# Mutations of a minibinder against a Pneumocystis Pop8-like protein

The target is a Pneumocystis protein containing a ribonuclease P/MRP subunit Pop8-like domain, and the binder is a 94-residue minibinder. All structures and binding effects described here are computed, not measured.

Target sequence: MRPIRMRIFSDFVYFHMKLNESYDDKEIDRKKWQIMIKQALSQGFGLEGESIMIDILHLTKDKCVYIRVPSREESRFWVAMTGYCEKNIQILGVSDHLMGLINRSRLEKNLHEKKNN

Starting design: SYKERLEKAFEKLEKRFRRHDRQVAEIEKEMERAGGEDREDYKRKREEVSPTIQVIVKQLIIIDERLQALERGEPLSEEEEEEIKRMLEEIFRQ

A model of the two together, with the target as the first chain:
Amino acid sequence: MRPIRMRIFSDFVYFHMKLNESYDDKEIDRKKWQIMIKQALSQGFGLEGESIMIDILHLTKDKCVYIRVPSREESRFWVAMTGYCEKNIQILGVSDHLMGLINRSRLEKNLHEKKNN
Amino acid sequence: SYKERLEKAFEKLEKRFRRHDRQVAEIEKEMERAGGEDREDYKRKREEVSPTIQVIVKQLIIIDERLQALERGEPLSEEEEEEIKRMLEEIFRQ
Repeated sequence: MRPIRMRIFSDFVYFHMKLNESYDDKEIDRKKWQIMIKQALSQGFGLEGESIMIDILHLTKDKCVYIRVPSREESRFWVAMTGYCEKNIQILGVSDHLMGLINRSRLEKNLHEKKNN
Repeated sequence: SYKERLEKAFEKLEKRFRRHDRQVAEIEKEMERAGGEDREDYKRKREEVSPTIQVIVKQLIIIDERLQALERGEPLSEEEEEEIKRMLEEIFRQ
């Protein structure tokens, strides 16, 4: 019998990422993010990487993005963004709860978890 | 009060996000059960929900930023406050 991890996994994991480009200050639109992400996944993992369905949830004006990724693909997505992306990507946060990436909700959740644990 | 309306709107949007998130998760599970057949049909199903999810996430972020600004005592212009009030009215209309 295979051991089962004790944690319950969410169906999705969420990435908050920033494009660190000191040379080009132009904003990056949704299409450019989609192409850049797809190319990185393909470069790192071929057709299997290219077939991963990701969702761009929101873009912010400081070259940041919120991404939803299938939980099973968290590691491949991380590797693709940090190791196979043409542009310099900084991962600002990763969470299985989107509200945990939004500043106010994350702060309150962290305080309550420390008290209860 | 204004702060309480923001907090209630945030909670309402969080519930809507989780409902739509589960809807997308069900679509993914159906595609996996089909062995990956008709991926384009499943992509279309996901894309139908995507604009709604994107609006919800944008509104969550705007409300959170406003709640933080209130806690810091930072004012917004009258125009910005009116825009948020209209957004709140739309959220509660549904």

The design sits on the target through two helices. On helix 1, F17 packs against target Y14, L98 and M99, while D21 pairs with target R68. On helix 2, V57 and I61 meet the target strand carrying H58, and L60 rests on target helix residues M99 and I102. Each mutant is compared with the parent, the best design up to that point.

## Q54R/D64S

In the presence of Q54R/D64S, predicted binding is enhanced. R54 gives up a hydrogen bond to target R30 but packs against it, despite their like charges, and stays on target L57. Where D64 only packed on target I102, S64 hydrogen-bonds to that residue's backbone and to target N103. Either mutation could be responsible, and this mutant becomes the parent.

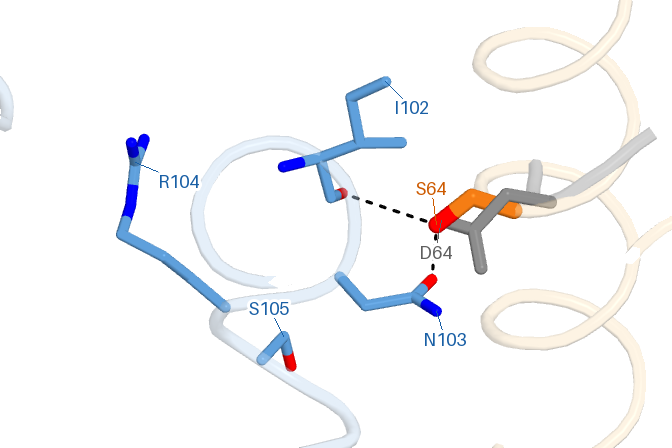
D64S beside target I102 and N103, with the old side chain in gray, the new one in orange and target residues in blue. These views use one predicted model apiece and draw its polar contacts as dashes; a bond that most other predictions lack is treated as absent in the text.

## E14W/M31L

E14W/M31L impairs predicted binding. L31 keeps the methionine's contact with target M53. W14 spreads from target M99 onto H97 and L98, but binder F17 and L60 both lose M99, suggesting that the large ring displaces existing packing.

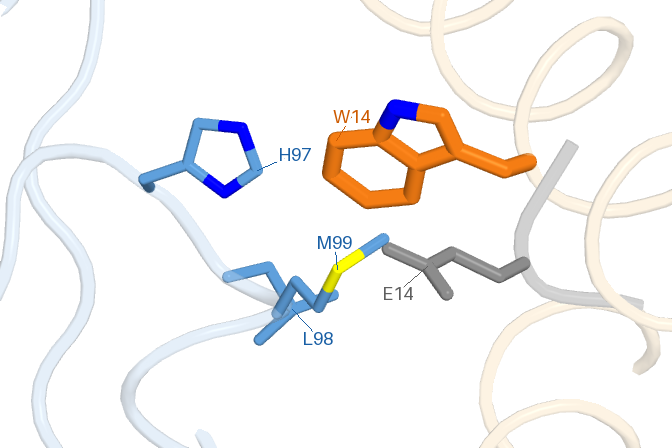
E14W with target H97, L98 and M99.

## I53L/L60K

What I53L/L60K produces is much weaker predicted binding. Binder residue 53 only grazes the target in either form. K60 keeps target M99 but loses I102, and burying a charge against this hydrophobic pair is the likelier cost.

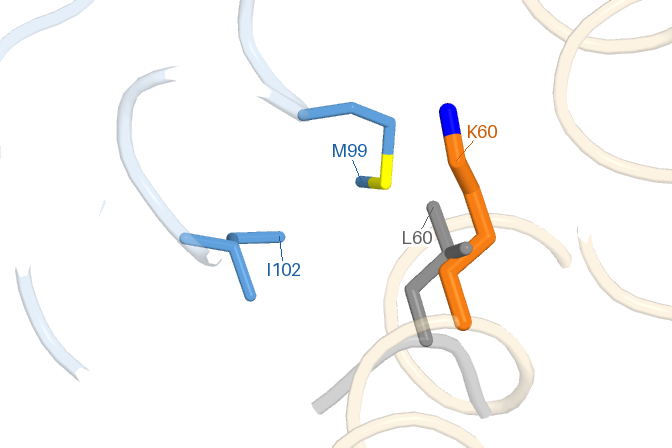
L60K with target M99 and I102.

## K58S/I61F

Under K58S/I61F, computed affinity hardly moves, and the parent is retained. S58 nearly lets go of target H58, while F61 keeps the isoleucine's contacts with target H58, Y66 and I102 and adds T60. The site seems to have room for a ring, though a gain and a loss could be cancelling.

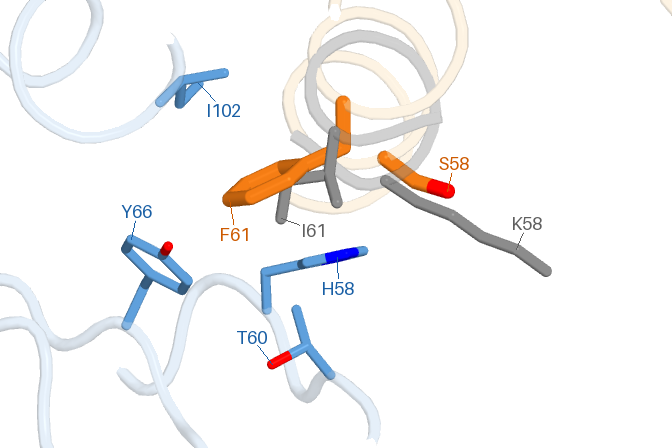
K58S/I61F with target H58, T60, Y66 and I102.

## F17M/E65Q

With F17M/E65Q, predicted binding gets worse. Binder residue 65 has no steady target contact before or after. M17 holds target L98 but loses Y14 and M99, so the broad phenylalanine ring probably spans this patch better than a flexible chain.

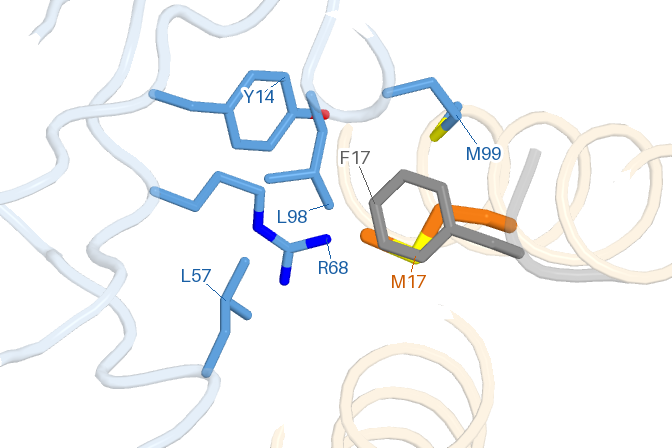
F17M with target Y14, L98 and M99.

## I61V/S64Y

In the presence of I61V/S64Y, modelled binding is diminished. V61 keeps the same target partners as isoleucine. Y64 replaces the serine's hydrogen bonds with packing on target I102 and N103, and binder L67 loses target R106. Bulk against the target helix is a plausible cause.

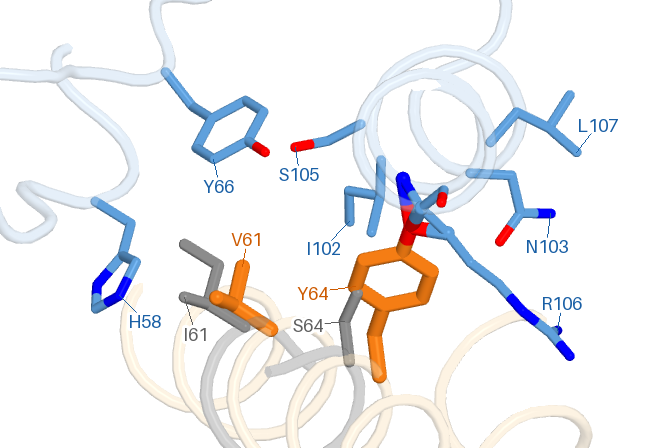
I61V/S64Y with target H58, Y66, I102 and N103.

## V24D/Q68D

V24D/Q68D leaves predicted binding about level. D24 keeps the valine's packing on target F12 and R68 and adds a salt bridge to R68. Binder D68 turns packing on target R106 into another salt bridge. The cost of stripping water from these charges may offset their pairing, and neither mutation is kept.

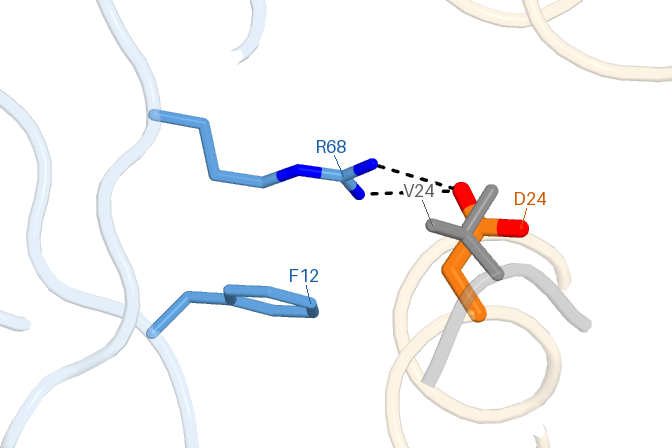
V24D with target F12 and R68.

## V57A/E71D

V57A/E71D produces far weaker predicted binding. A57 still touches target L57 but no longer reaches H58, probably leaving a gap. D71, shorter than glutamate, loses both packing and a salt bridge with target R106. Either loss could account for the decline.

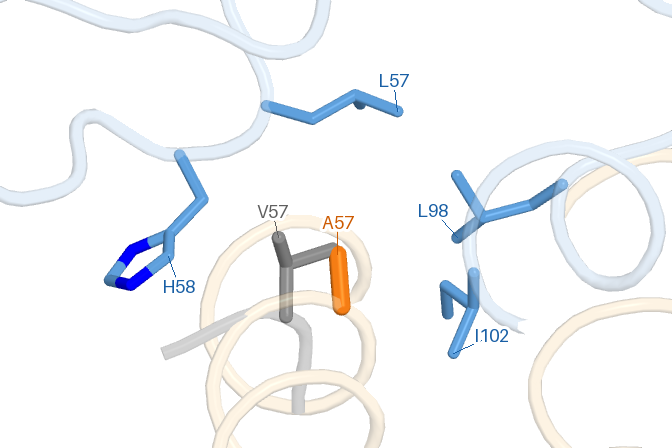
V57A with target L57, H58, L98 and I102.

## V24I/V57L

Under V24I/V57L, computed affinity drops sharply. The parent's V24 packs on target F12 and R68, and V57 on target L57 and H58. The mutant has no reliably modelled placement, so new contacts cannot be assigned. Both side chains grow, and crowding is one possible explanation.

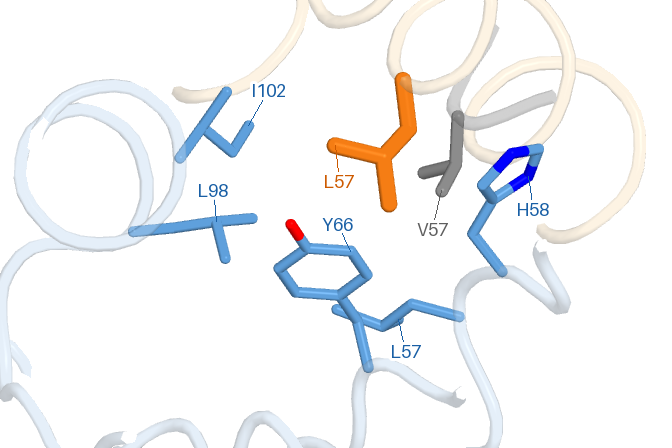
V57L with target L57, H58, Y66, L98 and I102.

## M31I/L60I

With M31I/L60I, predicted binding stays about where it was, so the parent stands. I31 retains target M53, and I60 retains target M99 and I102, consistent with both sites accepting similar hydrophobic groups. Binder S64 loses its hydrogen bonds, while binder R18 gains one to target H97.

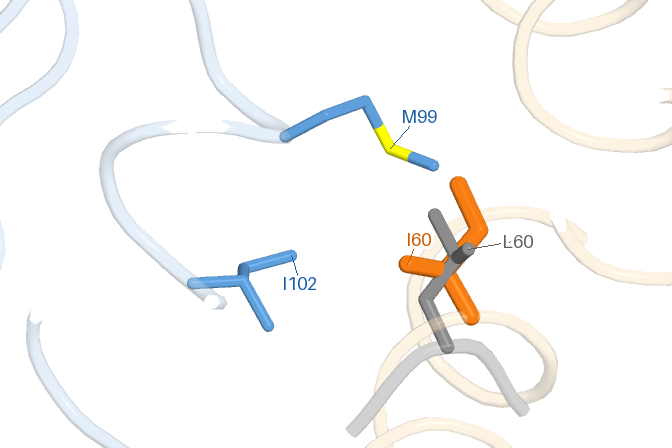
L60I with target M99 and I102.

## R54A/R72T

In the presence of R54A/R72T, predicted binding declines. Binder residue 72 goes from no steady contact to brushing target N110. A54 loses target R30 and scarcely reaches L57, suggesting that the arginine's packing outweighs its repulsion from R30.

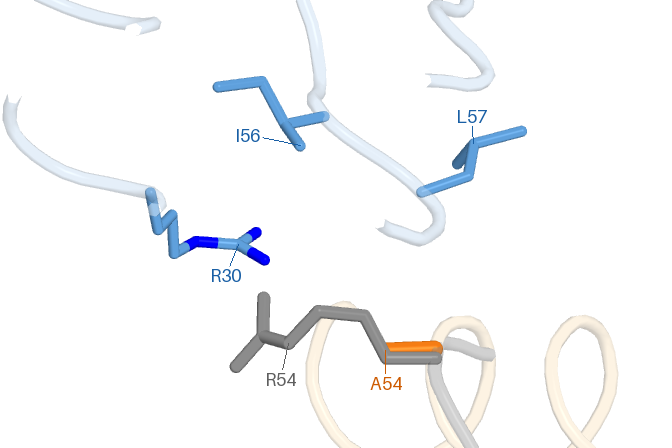
R54A with target R30, I56 and L57.

## L60Q/E71M

L60Q/E71M impairs modelled binding. The polar Q60 leaves target M99 and I102 and only skims L98. M71 cannot form the glutamate's salt bridge and loses contact with target R106. Both positions have changed in earlier unfavorable mutants, but their contributions remain unresolved.

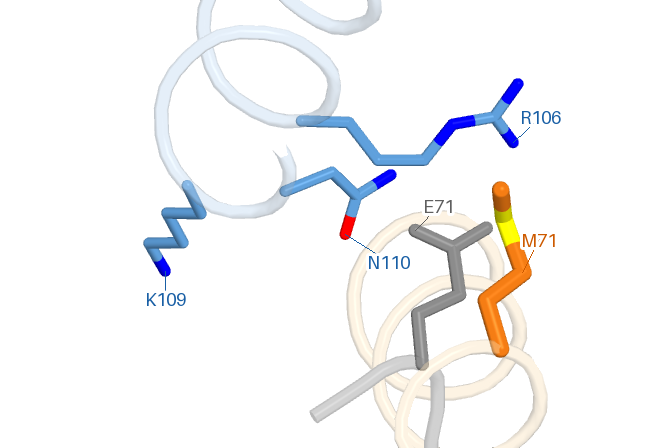
E71M with target R106, K109 and N110.

## I61V/E74R

What I61V/E74R produces is tighter predicted binding, and it becomes the parent. V61 still packs on target H58, Y66 and I102, and binder loop residue 74 makes no steady contact in either form. Binder R18 gains a hydrogen bond to target H97, but the mutated residues' own contacts do not explain the gain. The result further implicates tyrosine in the I61V/S64Y decline.

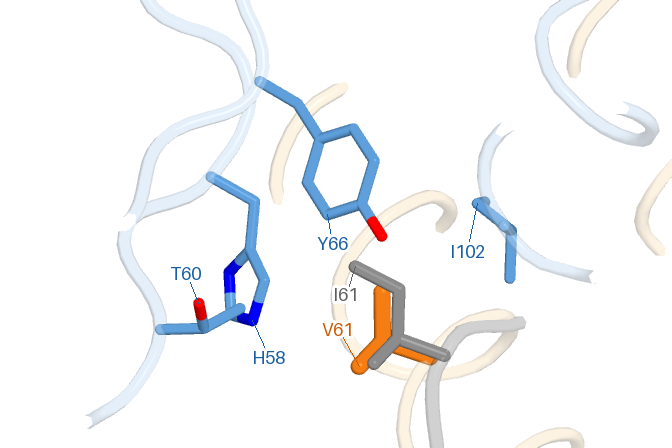
I61V with target H58, T60, Y66 and I102.

## K58H/V61M

Under K58H/V61M, computed affinity falls relative to the new parent. The binder's histidine packs on target H58 as lysine did, and M61 keeps the valine's partners. The hydrogen bond from binder R18 to target H97 disappears, but the contacts otherwise offer little explanation.

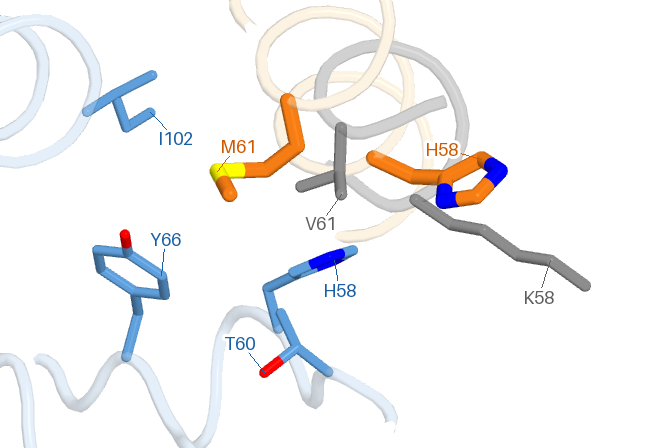
K58H/V61M with target H58, T60, Y66 and I102.

## R39Y/S64A

With R39Y/S64A, predicted binding is essentially unchanged, and the parent is kept. Y39 loses the arginine's hydrogen bond to the backbone of target S51. A64 loses the serine's bonds to target I102 and N103 and only lightly touches their helix. Small size may therefore matter more at binder position 64 than hydrogen bonding.

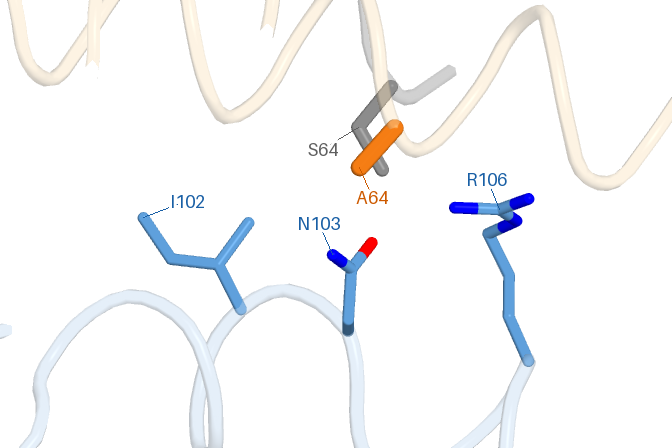
S64A with target I102, N103 and R106.

## E28R/S64W

In the presence of E28R/S64W, predicted binding is greatly diminished. Residue 28 of the binder shifts from target F12 to P70 and sheds a like-charge approach to target D55. W64 hydrogen-bonds to the backbone of target I102 and packs on I102, N103 and R106, but binder E71 loses its salt bridge to R106. As with tyrosine, bulk may be disruptive, although R28 could also contribute.

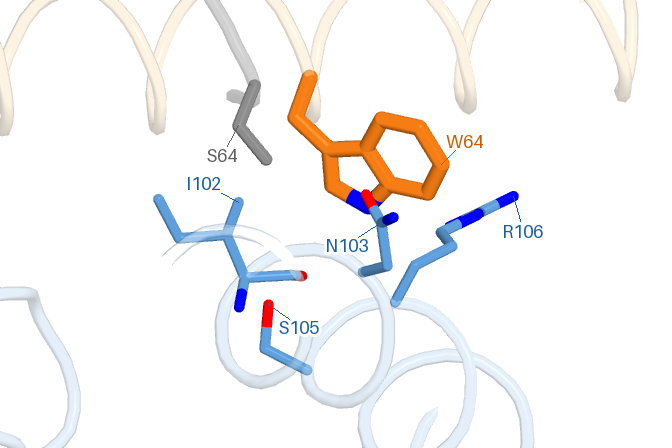
S64W with target I102, N103, S105 and R106.

## I53W/L60W

I53W/L60W severely impairs predicted binding. W53 packs on target D55, I56 and L57, where isoleucine made only glancing contact. W60 adds target L98 to the leucine's partners, yet binder F17 loses target M99 and binder E28 loses target F12. The rings probably disturb the fit of helix 1.

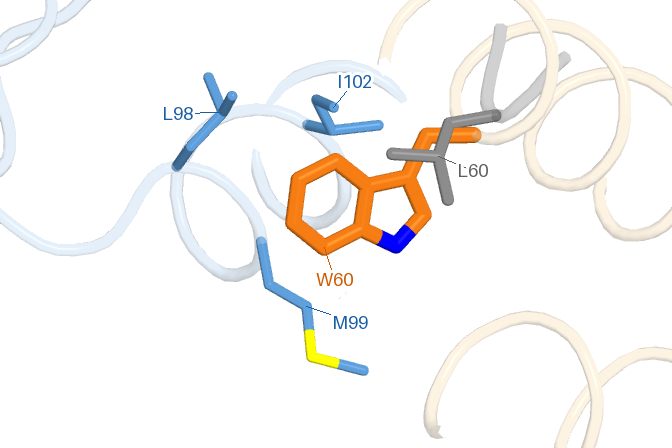
L60W with target L98, M99 and I102.

## The final design

The best design carries Q54R/I61V/D64S/E74R. It is predicted to bind better than the starting design, with a confidently modelled interface.

Final sequence: SYKERLEKAFEKLEKRFRRHDRQVAEIEKEMERAGGEDREDYKRKREEVSPTIRVIVKQLVIISERLQALERGRPLSEEEEEEIKRMLEEIFRQ

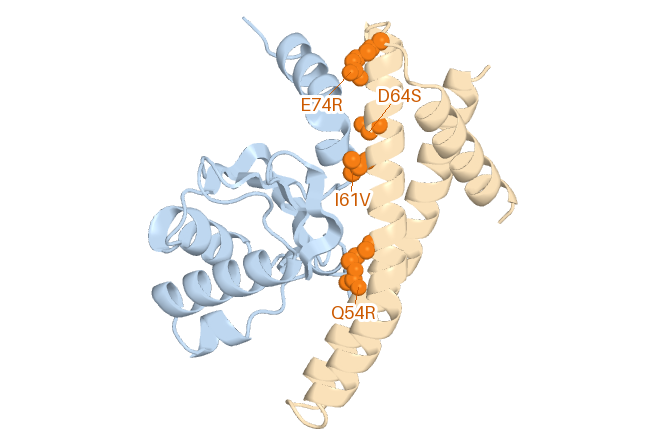
The whole final complex, with the target in pale blue, the binder in pale orange and side chains that differ from the start as orange spheres.

## What the target wants from a binder

Because mutations were made in pairs, these preferences are inferences. The predictions favor a closely fitted hydrophobic center: aromatic F17 against target Y14, L98 and M99, valine at binder position 57 against target L57 and H58, and leucine or isoleucine at 60 against target M99 and I102. Binder position 61 takes a hydrophobic group against target H58, Y66 and I102, with valine in the best design.

Around this center, they favor a long side chain such as arginine at binder position 54, a small one such as serine or alanine at 64, and glutamate at 71 to reach target R106. Binder D21, K29 and R46 keep their salt bridges to target R68, D11 and D55, respectively, but were never varied.

The predictions argue against resizing binder V57, placing polar or charged groups at 60, and putting large aromatics at 14, 53, 60 or 64. Those rings add local contacts, but the mutants carrying them lose established contacts elsewhere.